A tryptophan, sitting beside a phenylalanine at the end of a helix, was the landmark of this binding site on a HigA-family addiction module antidote protein from Pseudomonadota. A short loop followed it, and another helix contributed a leucine and a pair of glutamates. The binder was a nanobody, numbered here sequentially along its chain rather than by an antibody scheme. All structures and outcomes were computed predictions, and none came from an assay.

Target sequence: MLMRAVHPGAVLKDELDELGITPTEFARQIDVPPNRISQIIAGKRAVTGDTALRFGHWFGTDPQFWLNLQSAYEIRVATKKAGHEIARLPVRAGAA

Starting nanobody: QVQLQESGGGLVQAGGSLRLSCAASGSISSFDRTGWYRQAPGKEREFVAAIFSNGKLKYADSVKGRFTISRDNAKNTVYLQMNSLKPEDTAVYYCAVARFSVGITRYWGQGTQVTVSS

Computed backbone of the complex, before any changes:
């Protein structure tokens, strides 16, 4: 089953709410501007390598988790936007 | 998938102590977060305490200094030692684990009632 286009910020928001910590306090604890966290939560800013490392350190989990969420989100959004157009393009010719 | 079973709840007077246990049907060391939550009547479920895979511990402010989370990986069991209990600690306590893979998958126990009388 394909996941919905869920931005990693939605996952972050759910986790912070579950743990009872505000986005502003979380930003302080990982030493980033609060605006970075609020934009990620709003789905307006991508999670990058630096951010994934800070999230991984704080949560005690593999930072790759956050980049995987970002990658999946980007593919789902791109598929929704241009999937039909791309599907009509030629595939690599010949037998592989 | 994984089954979680809480035990150790009951009735206790204010100022007393209880120790909750949560037995898992699989390896709890394979989860990224193992923790305790609680839900009082008419309230939303709230976070109590957690152990993360790097060993980091987190507690809700309302229980800091009174509750201690721990785990025994060999027994696949997580514990919540609750001291200096207050009537506002009355709730159903749930054990939960989370796996961070394609997303966050959460598994919950059935809950154990803790009632603190004044």
């Amino acid at each position: 089953m394909l996941m919905r286009a869920v931005h990693p910020g939605a996952v972050l928001k759910d986790e912070l709410d579950e743990l009872g910590i505000t986005p502003t306090e979380f930003a302080r604890q990982i030493d980033v501007p609060p605006n970075r966290i609020s934009q990620i939560i709003a789905g307006k800013r991508a999670v990058t390598g630096d951010t994934a490392l800070r999230f991984g350190h704080w949560f005690g989990t593999d930072p790759q988790f956050w980049l995987n969420l970002q990658s999946a989100y980007e593919i789902r959004v791109a598929t929704k936007k241009a999937g039909h157009e791309i599907a009509r393009l030629p595939v690599r010719a010949g037998a592989a | 998938q994984v089954q979680l079973q809480e035990s150790g709840g009951g009735l206790v007077q204010a100022g007393g102590s209880l120790r909750l246990s949560c037995a898992a049907s699989g390896s709890i060391s394979s989860f990224d977060r193992t923790g305790w939550y609680r839900q009082a009547p008419g309230k939303e479920r709230e976070f109590v305490a957690a152990i993360f895979s790097n060993g980091k511990l987190k507690y809700a402010d309302s229980v800091k200094g009174r509750f201690t989370i721990s785990r025994d990986n060999a027994k696949n069991t997580v514990y919540l030692q609750m001291n200096s209990l207050k009537p506002e600690d009355t709730a159903v306590y749930y054990c939960a684990v989370a796996r961070f893979s394609v997303g966050i998958t959460r598994y919950w126990g059935q809950g154990t009632q803790v009632t603190v009388s004044s």

In the starting model, the binder's CDR1 and CDR3 loops each offered an arginine to target Glu15 and Glu18. CDR2 lay along target Trp58, Phe59 and Gly60, while CDR3 also covered target Thr61 and Phe65. Each trial mutated the template, meaning the best design so far, and was judged against it.

Trial 1 made R33L+S53Q. Binder Arg33 in CDR1 had formed salt bridges with target Glu15 and Glu18, and Ser53 in CDR2 had hydrogen-bonded to the backbone of target Gly60. The pair was computed to be neutral and was not kept. Both new side chains only grazed the target, and binder Tyr37 lost its hydrogen bond to Glu18. A new contact between binder Phe100 and target Phe59 may have offset these losses.

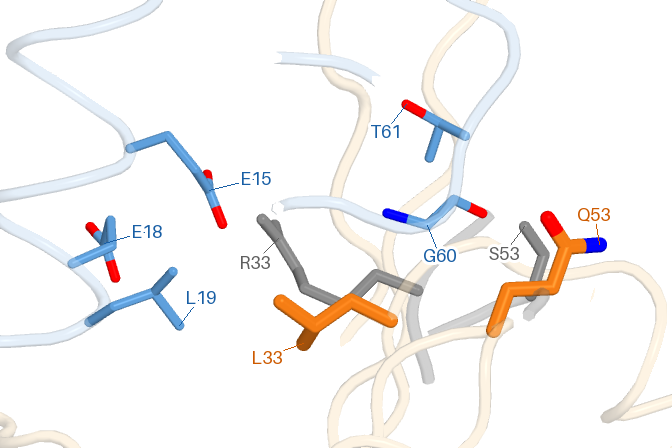
R33L+S53Q is shown with target Glu15, Glu18, Leu19, Gly60 and Thr61, with old side chains gray, new ones orange and target residues blue. These views use one predicted model apiece and draw its polar contacts as dashes; the discussion ignores those that don't recur across predictions.

Trial 2 introduced K58L in CDR2, where the lysine had rested against target Trp58. The mutation was computed to be favorable and entered the template. The leucine settled on target Leu19, as did binder Arg33, while binder Phe52 gained contact with Trp58 and binder Asn54 hydrogen-bonded to the backbone of target His57. A nonpolar side chain probably suited this greasy patch better than a charged one.

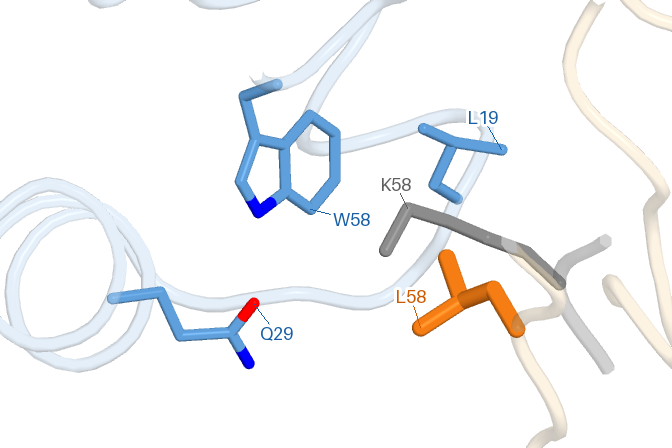
K58L is shown with target Leu19, Gln29 and Trp58.

Trial 3 combined K56H+V102F. Lys56 in CDR2 had leaned on target Trp58, and Val102 in CDR3 had brushed target Phe65 and Leu69. The computed effect was neutral, so the template stood. His56 stayed against Trp58 and hydrogen-bonded to its backbone, and Phe102 reached target Met3, but these contacts brought no evident net gain.

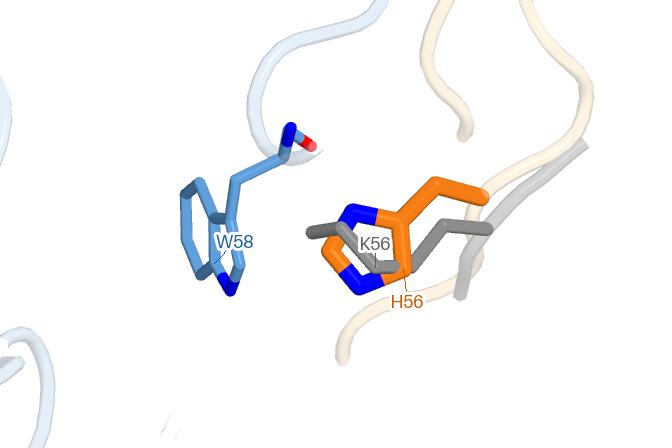
K56H is shown beside target Trp58.

In trial 4, F52R replaced a CDR2 phenylalanine nestled among target Leu19, Trp58 and Phe59. This was computed to be strongly unfavorable and was discarded. The variant could not be placed reliably on the target. Putting a charge into a hydrophobic cluster was a plausible cost, as was losing the aromatic ring.

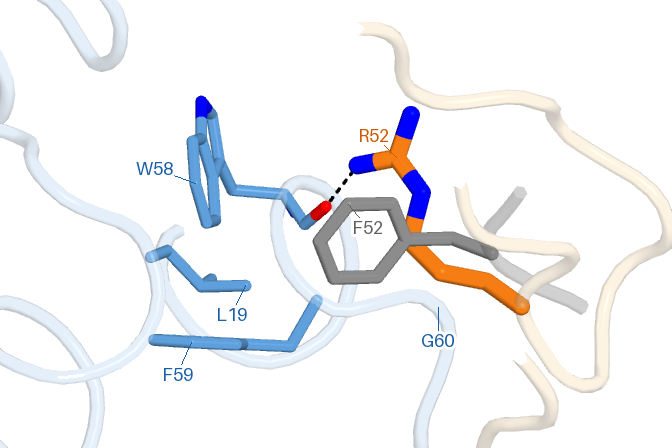
F52R is shown with target Leu19, Trp58, Phe59 and Gly60.

Trial 5 changed CDR3 with F100M+S101G. Phe100 had lain across target Glu15, Phe59, Thr61 and Phe65, while Ser101 had just reached Phe65. Computed to be favorable, both mutations were carried forward. The new residues kept the same partners, and binder Arg106 lost a salt bridge to target Asp14, so the contacts did not explain the gain. A flexible methionine or a more pliable backbone might have eased the fit, but neither mutation was tested alone.

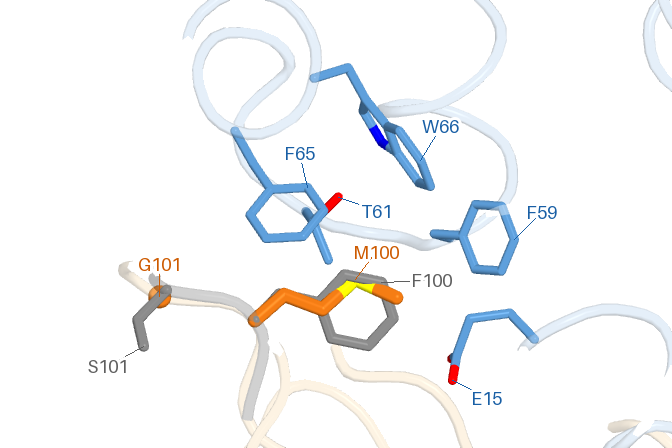
F100M+S101G is shown with target Glu15, Phe59, Thr61, Phe65 and Trp66.

Trial 6 tested F52I, at the binder ring that touched target Leu19, Trp58 and Phe59. The mutation was computed to be strongly unfavorable, and Phe52 stayed. No dependable binding arrangement emerged. Since isoleucine is nonpolar, hydrophobicity alone appeared insufficient. Together with F52R, this suggested a need for a broad, flat ring against the target's aromatic residues.

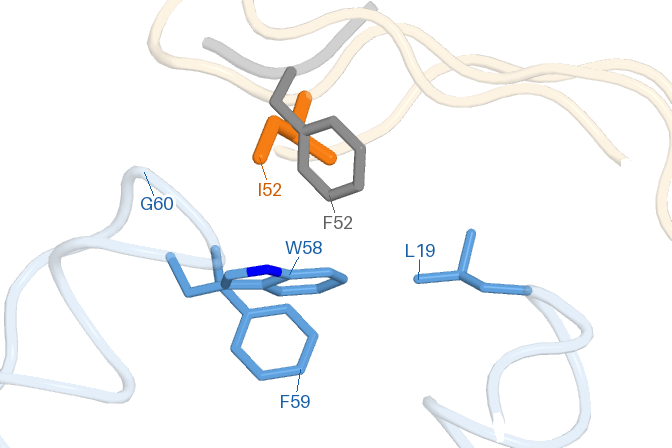
F52I is shown with target Leu19, Trp58, Phe59 and Gly60.

Trial 7 made R106G in CDR3, where the arginine had paired with target Glu15 and Glu18. It was computed to be unfavorable and was dropped. Glycine made no lasting contact, and binder Ile104 came away from target Val11 and Glu15. Gains elsewhere, including a backbone hydrogen bond from binder Gly101 to Glu15, apparently could not replace a positive charge beside the acidic pair.

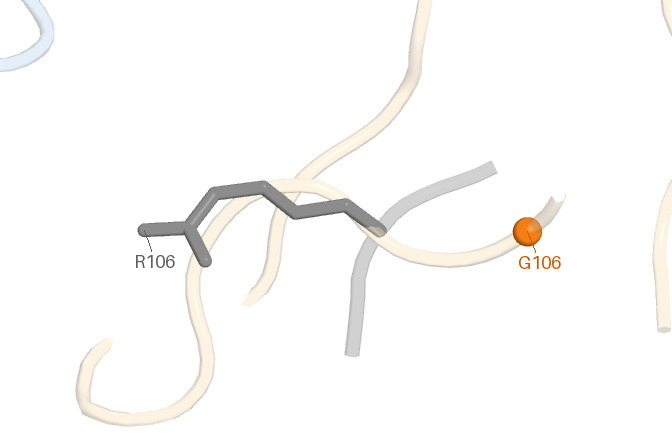
R106G is shown with the old binder laid onto the new pose, and no target residue near enough to draw.

In trial 8, L58Y altered the CDR2 leucine that sat against target Leu19 and Ile21. The exchange was computed to be unfavorable, so the leucine remained. Tyrosine only skimmed target Leu19, Ile21, Gln29 and Trp58. Its longer, rigid, polar-tipped side chain probably could not nest where the compact leucine had.

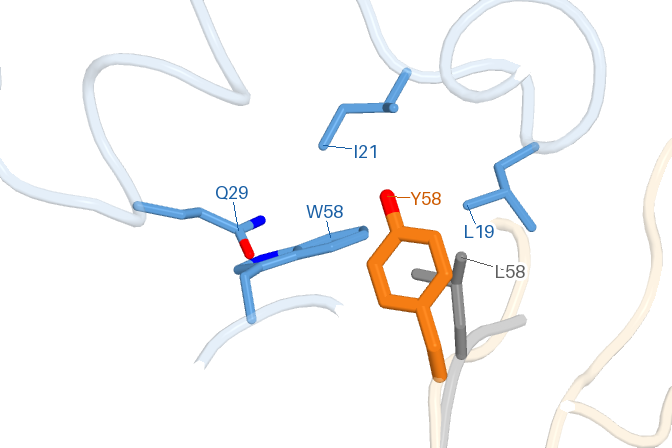
L58Y is shown with target Leu19, Ile21, Gln29 and Trp58.

Trial 9 placed G101R in CDR3, where glycine had made glancing contact with target Phe65. The result was computed to be neutral, leaving the template unchanged. Arginine touched Phe65 just as lightly, while binder Met100 traded target Glu15 for Trp66. Tolerance of so large a substitution suggested that position 101 had room to spare.

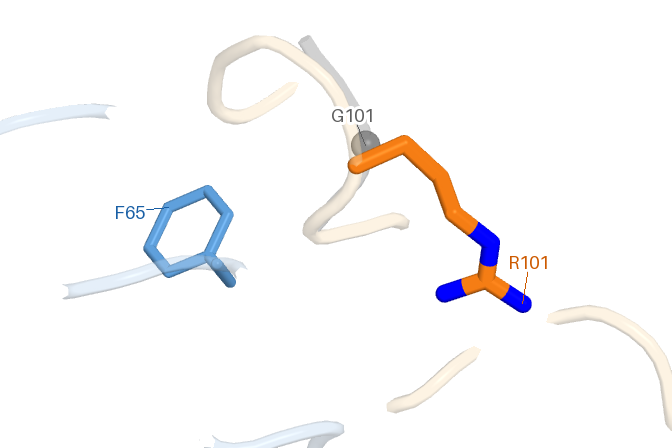
G101R is shown beside target Phe65.

Trial 10 joined K56I+G101S. Binder Lys56 had lain along target Trp58 and hydrogen-bonded to its backbone, and binder Gly101 had grazed target Phe65. Together they were computed to be strongly unfavorable, and neither was kept. The model gave no trustworthy placement. Serine had occupied position 101 in earlier templates, so suspicion fell on the branched isoleucine, whose side chain cannot hydrogen-bond, although the trial did not isolate it.

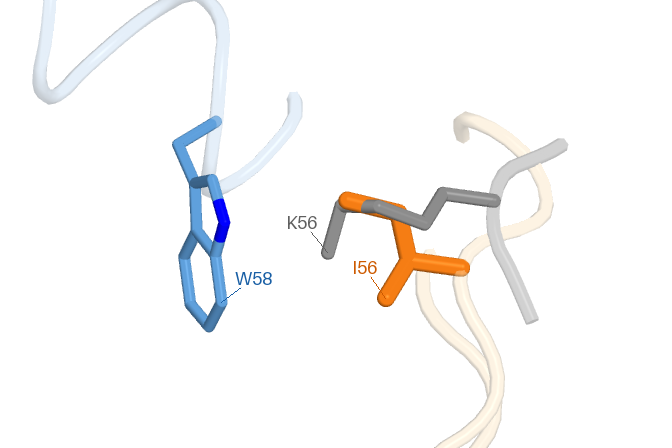
K56I is shown beside target Trp58.

Trial 11 made D32N in CDR1, where the aspartate had touched target Thr61. This mutation was computed to be favorable and joined the template. Asn32 hydrogen-bonded to the backbone of target Phe59, while binder Met100 gained a backbone hydrogen bond to Thr61 and contact with target Trp66. Asparagine is about the size of aspartate but can donate a hydrogen bond, which likely helped. Shedding a negative charge near an acidic site may also have contributed.

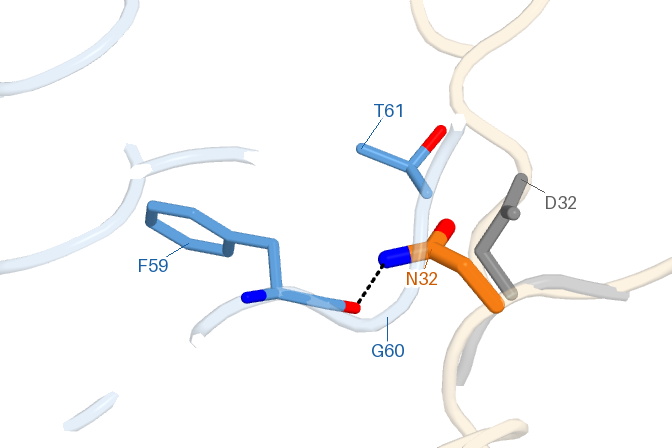
D32N is shown with target Phe59, Gly60 and Thr61.

In trial 12, G103L replaced a CDR3 glycine at the fringe of target Phe65. It was computed to make no appreciable difference and was not adopted. Leucine remained just as marginal to Phe65, so its added nonpolar surface probably found little to cover.

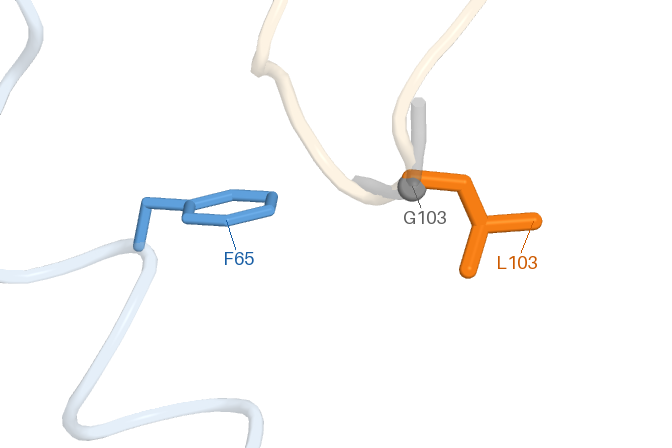
G103L is shown beside target Phe65.

Trial 13 tried K56R, at the CDR2 lysine that lay against target Trp58 and bonded to its backbone. With the outcome computed to be neutral, the template kept lysine. Arginine reproduced both interactions, suggesting that either long, hydrogen-donating side chain could serve here.

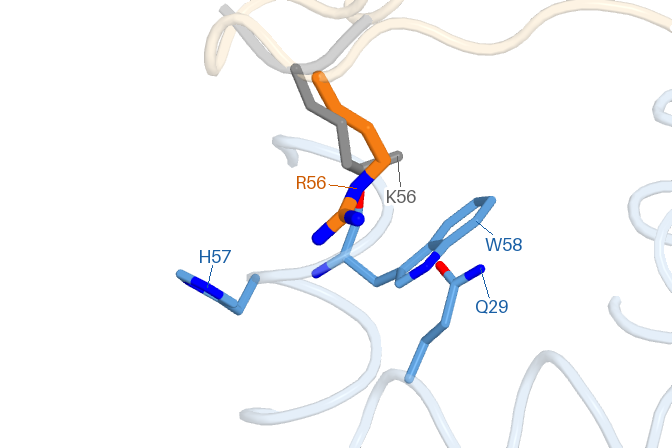
K56R is shown with target Gln29, His57 and Trp58.

Trial 14 introduced R106E, at the CDR3 arginine that bridged target Glu15 and Glu18. The mutation was computed to be unfavorable and was set aside. Glutamate found no stable partner, and binder Met100 lost its backbone hydrogen bond to target Thr61. As with glycine, the missing salt bridges were the likely cause, perhaps joined here by repulsion between like charges.

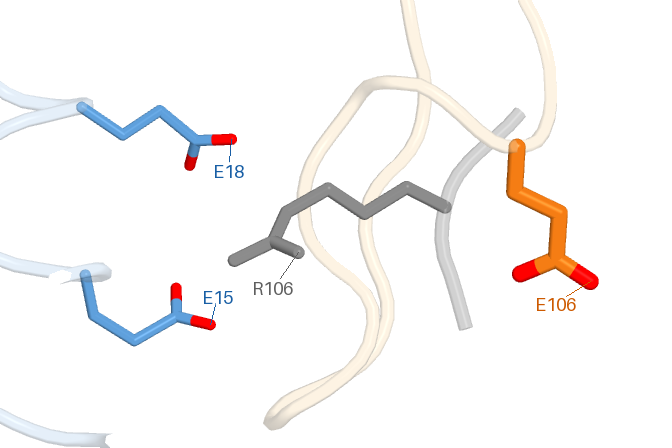
R106E is shown with target Glu15 and Glu18.

Trial 15 made R106K. Besides its salt bridges to target Glu15 and Glu18, the binder's arginine had pressed against Glu18. The substitution was computed to be favorable and became part of the template. Lysine kept both salt bridges without that extra packing. Its smaller charged tip may have fitted the glutamates more easily, though the contacts did not establish why it outdid arginine.

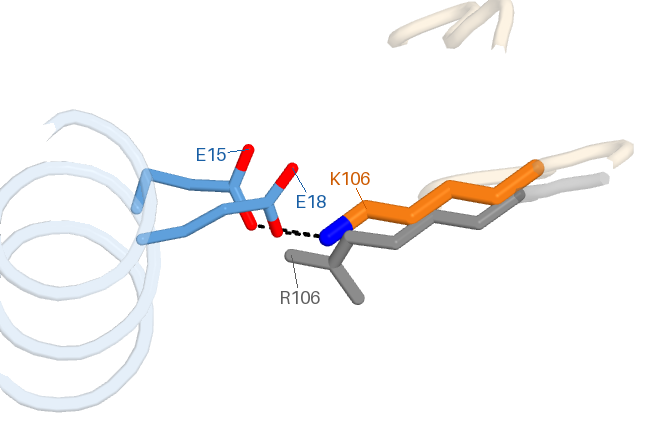
R106K is shown with target Glu15 and Glu18.

In trial 16, R33Y changed the CDR1 arginine that paired with target Glu15 and Glu18 and rested on target Leu19. It was computed to be strongly unfavorable and was rejected. Tyrosine kept the Leu19 contact and hydrogen-bonded to Glu15, but the salt bridges vanished. Binder Tyr37 and Met100 lost their hydrogen bonds, and binder Asn32 shifted its bond from target Phe59 to Gly60. Because leucine had been tolerated here alongside S53Q in an earlier template, lost charge was probably only part of the explanation, and the bulky ring may have disturbed its neighbors.

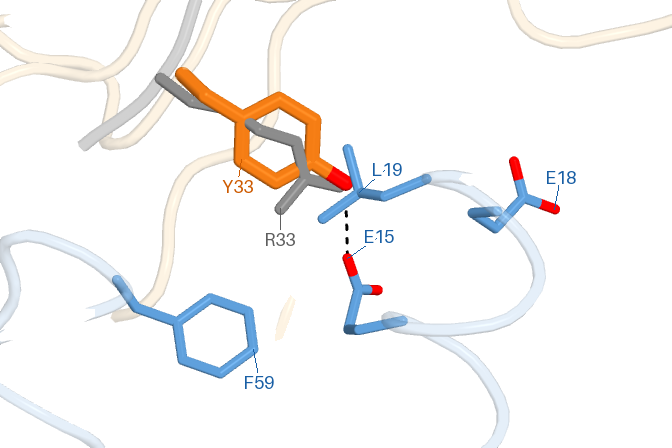
R33Y is shown with target Glu15, Glu18, Leu19 and Phe59.

Trial 17 combined F52E+K56R in CDR2. Phe52 had contacted target Trp58 and Phe59, and Lys56 had lain along Trp58, bonded to its backbone. The combination was computed to be strongly unfavorable, and the template stood. No reliable complex was predicted. Since K56R alone had been neutral, the likely cause was F52E, which exchanged the aromatic ring for a charge on a nonpolar surface.

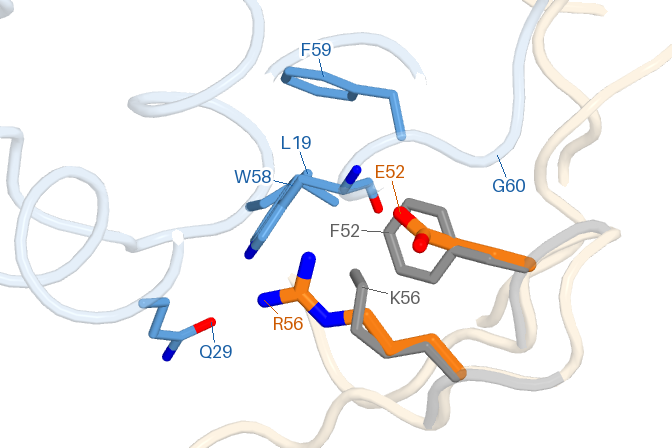
F52E+K56R is shown laid onto the earlier design's pose, with target Leu19, Gln29, Trp58, Phe59 and Gly60.

Trial 18 tested N32R, at the CDR1 asparagine that touched target Thr61 and hydrogen-bonded to the backbone of target Phe59. Computed to be strongly unfavorable, it was not retained. Arginine still met Thr61 but lost the hydrogen bond. Binder Met100 also lost its bond to Thr61 and its contacts with target Glu15 and Phe59, although binder Ile104 and Lys106 gained some packing. The long side chain probably crowded a spot suited to a small one.

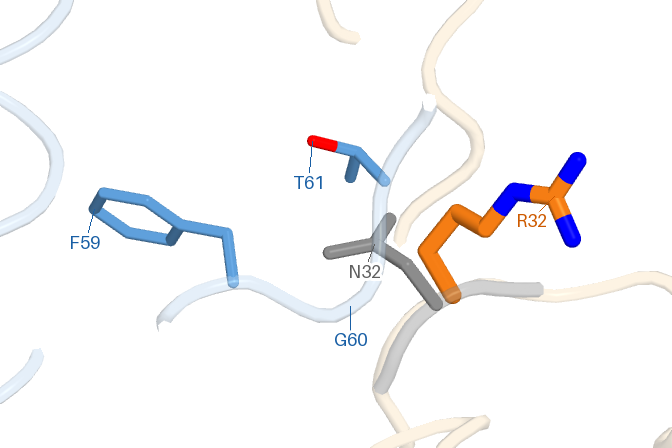
N32R is shown with target Phe59, Gly60 and Thr61.

The best design overall was the template from trial 15, carrying D32N+K58L+F100M+S101G+R106K. It was computed to be far more favorable than the start, and its interface was predicted with confidence.

Final nanobody: QVQLQESGGGLVQAGGSLRLSCAASGSISSFNRTGWYRQAPGKEREFVAAIFSNGKLLYADSVKGRFTISRDNAKNTVYLQMNSLKPEDTAVYYCAVARMGVGITKYWGQGTQVTVSS

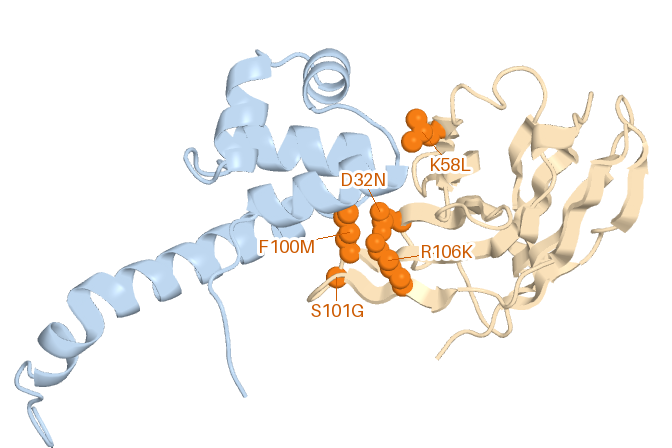
The whole final complex is shown with the target pale blue, the binder pale orange and side chains that differ from the start as orange spheres.

The predictions favored a binder that covered the target's hydrophobic patch with closely fitted side chains. Binder Phe52, against target Trp58 and Phe59, appeared the least replaceable. Leucine at binder position 58 suited target Leu19 and Ile21 better than lysine or tyrosine did, and framework Phe47 also covered Leu19. In CDR3, Met100, introduced together with Gly101, spanned target Phe59, Phe65 and Trp66, with binder Ile104 also against Phe65.

Around that core, the predictions favored positive charge facing target Glu15 and Glu18, best supplied by binder Lys106 together with Arg33, and supported by a hydrogen bond from Tyr37. They also favored hydrogen bonds to the target backbone from His57 to Gly60, made by binder Asn32, Ser53, Asn54 and a polar side chain such as lysine or arginine at 56. Extra bulk at binder positions 101 to 103 brought no predicted benefit. The choices to avoid in the binder were removing the ring at 52, losing or reversing the charge at 106, tyrosine at 33 or 58, arginine at 32 and, less certainly, isoleucine at 56.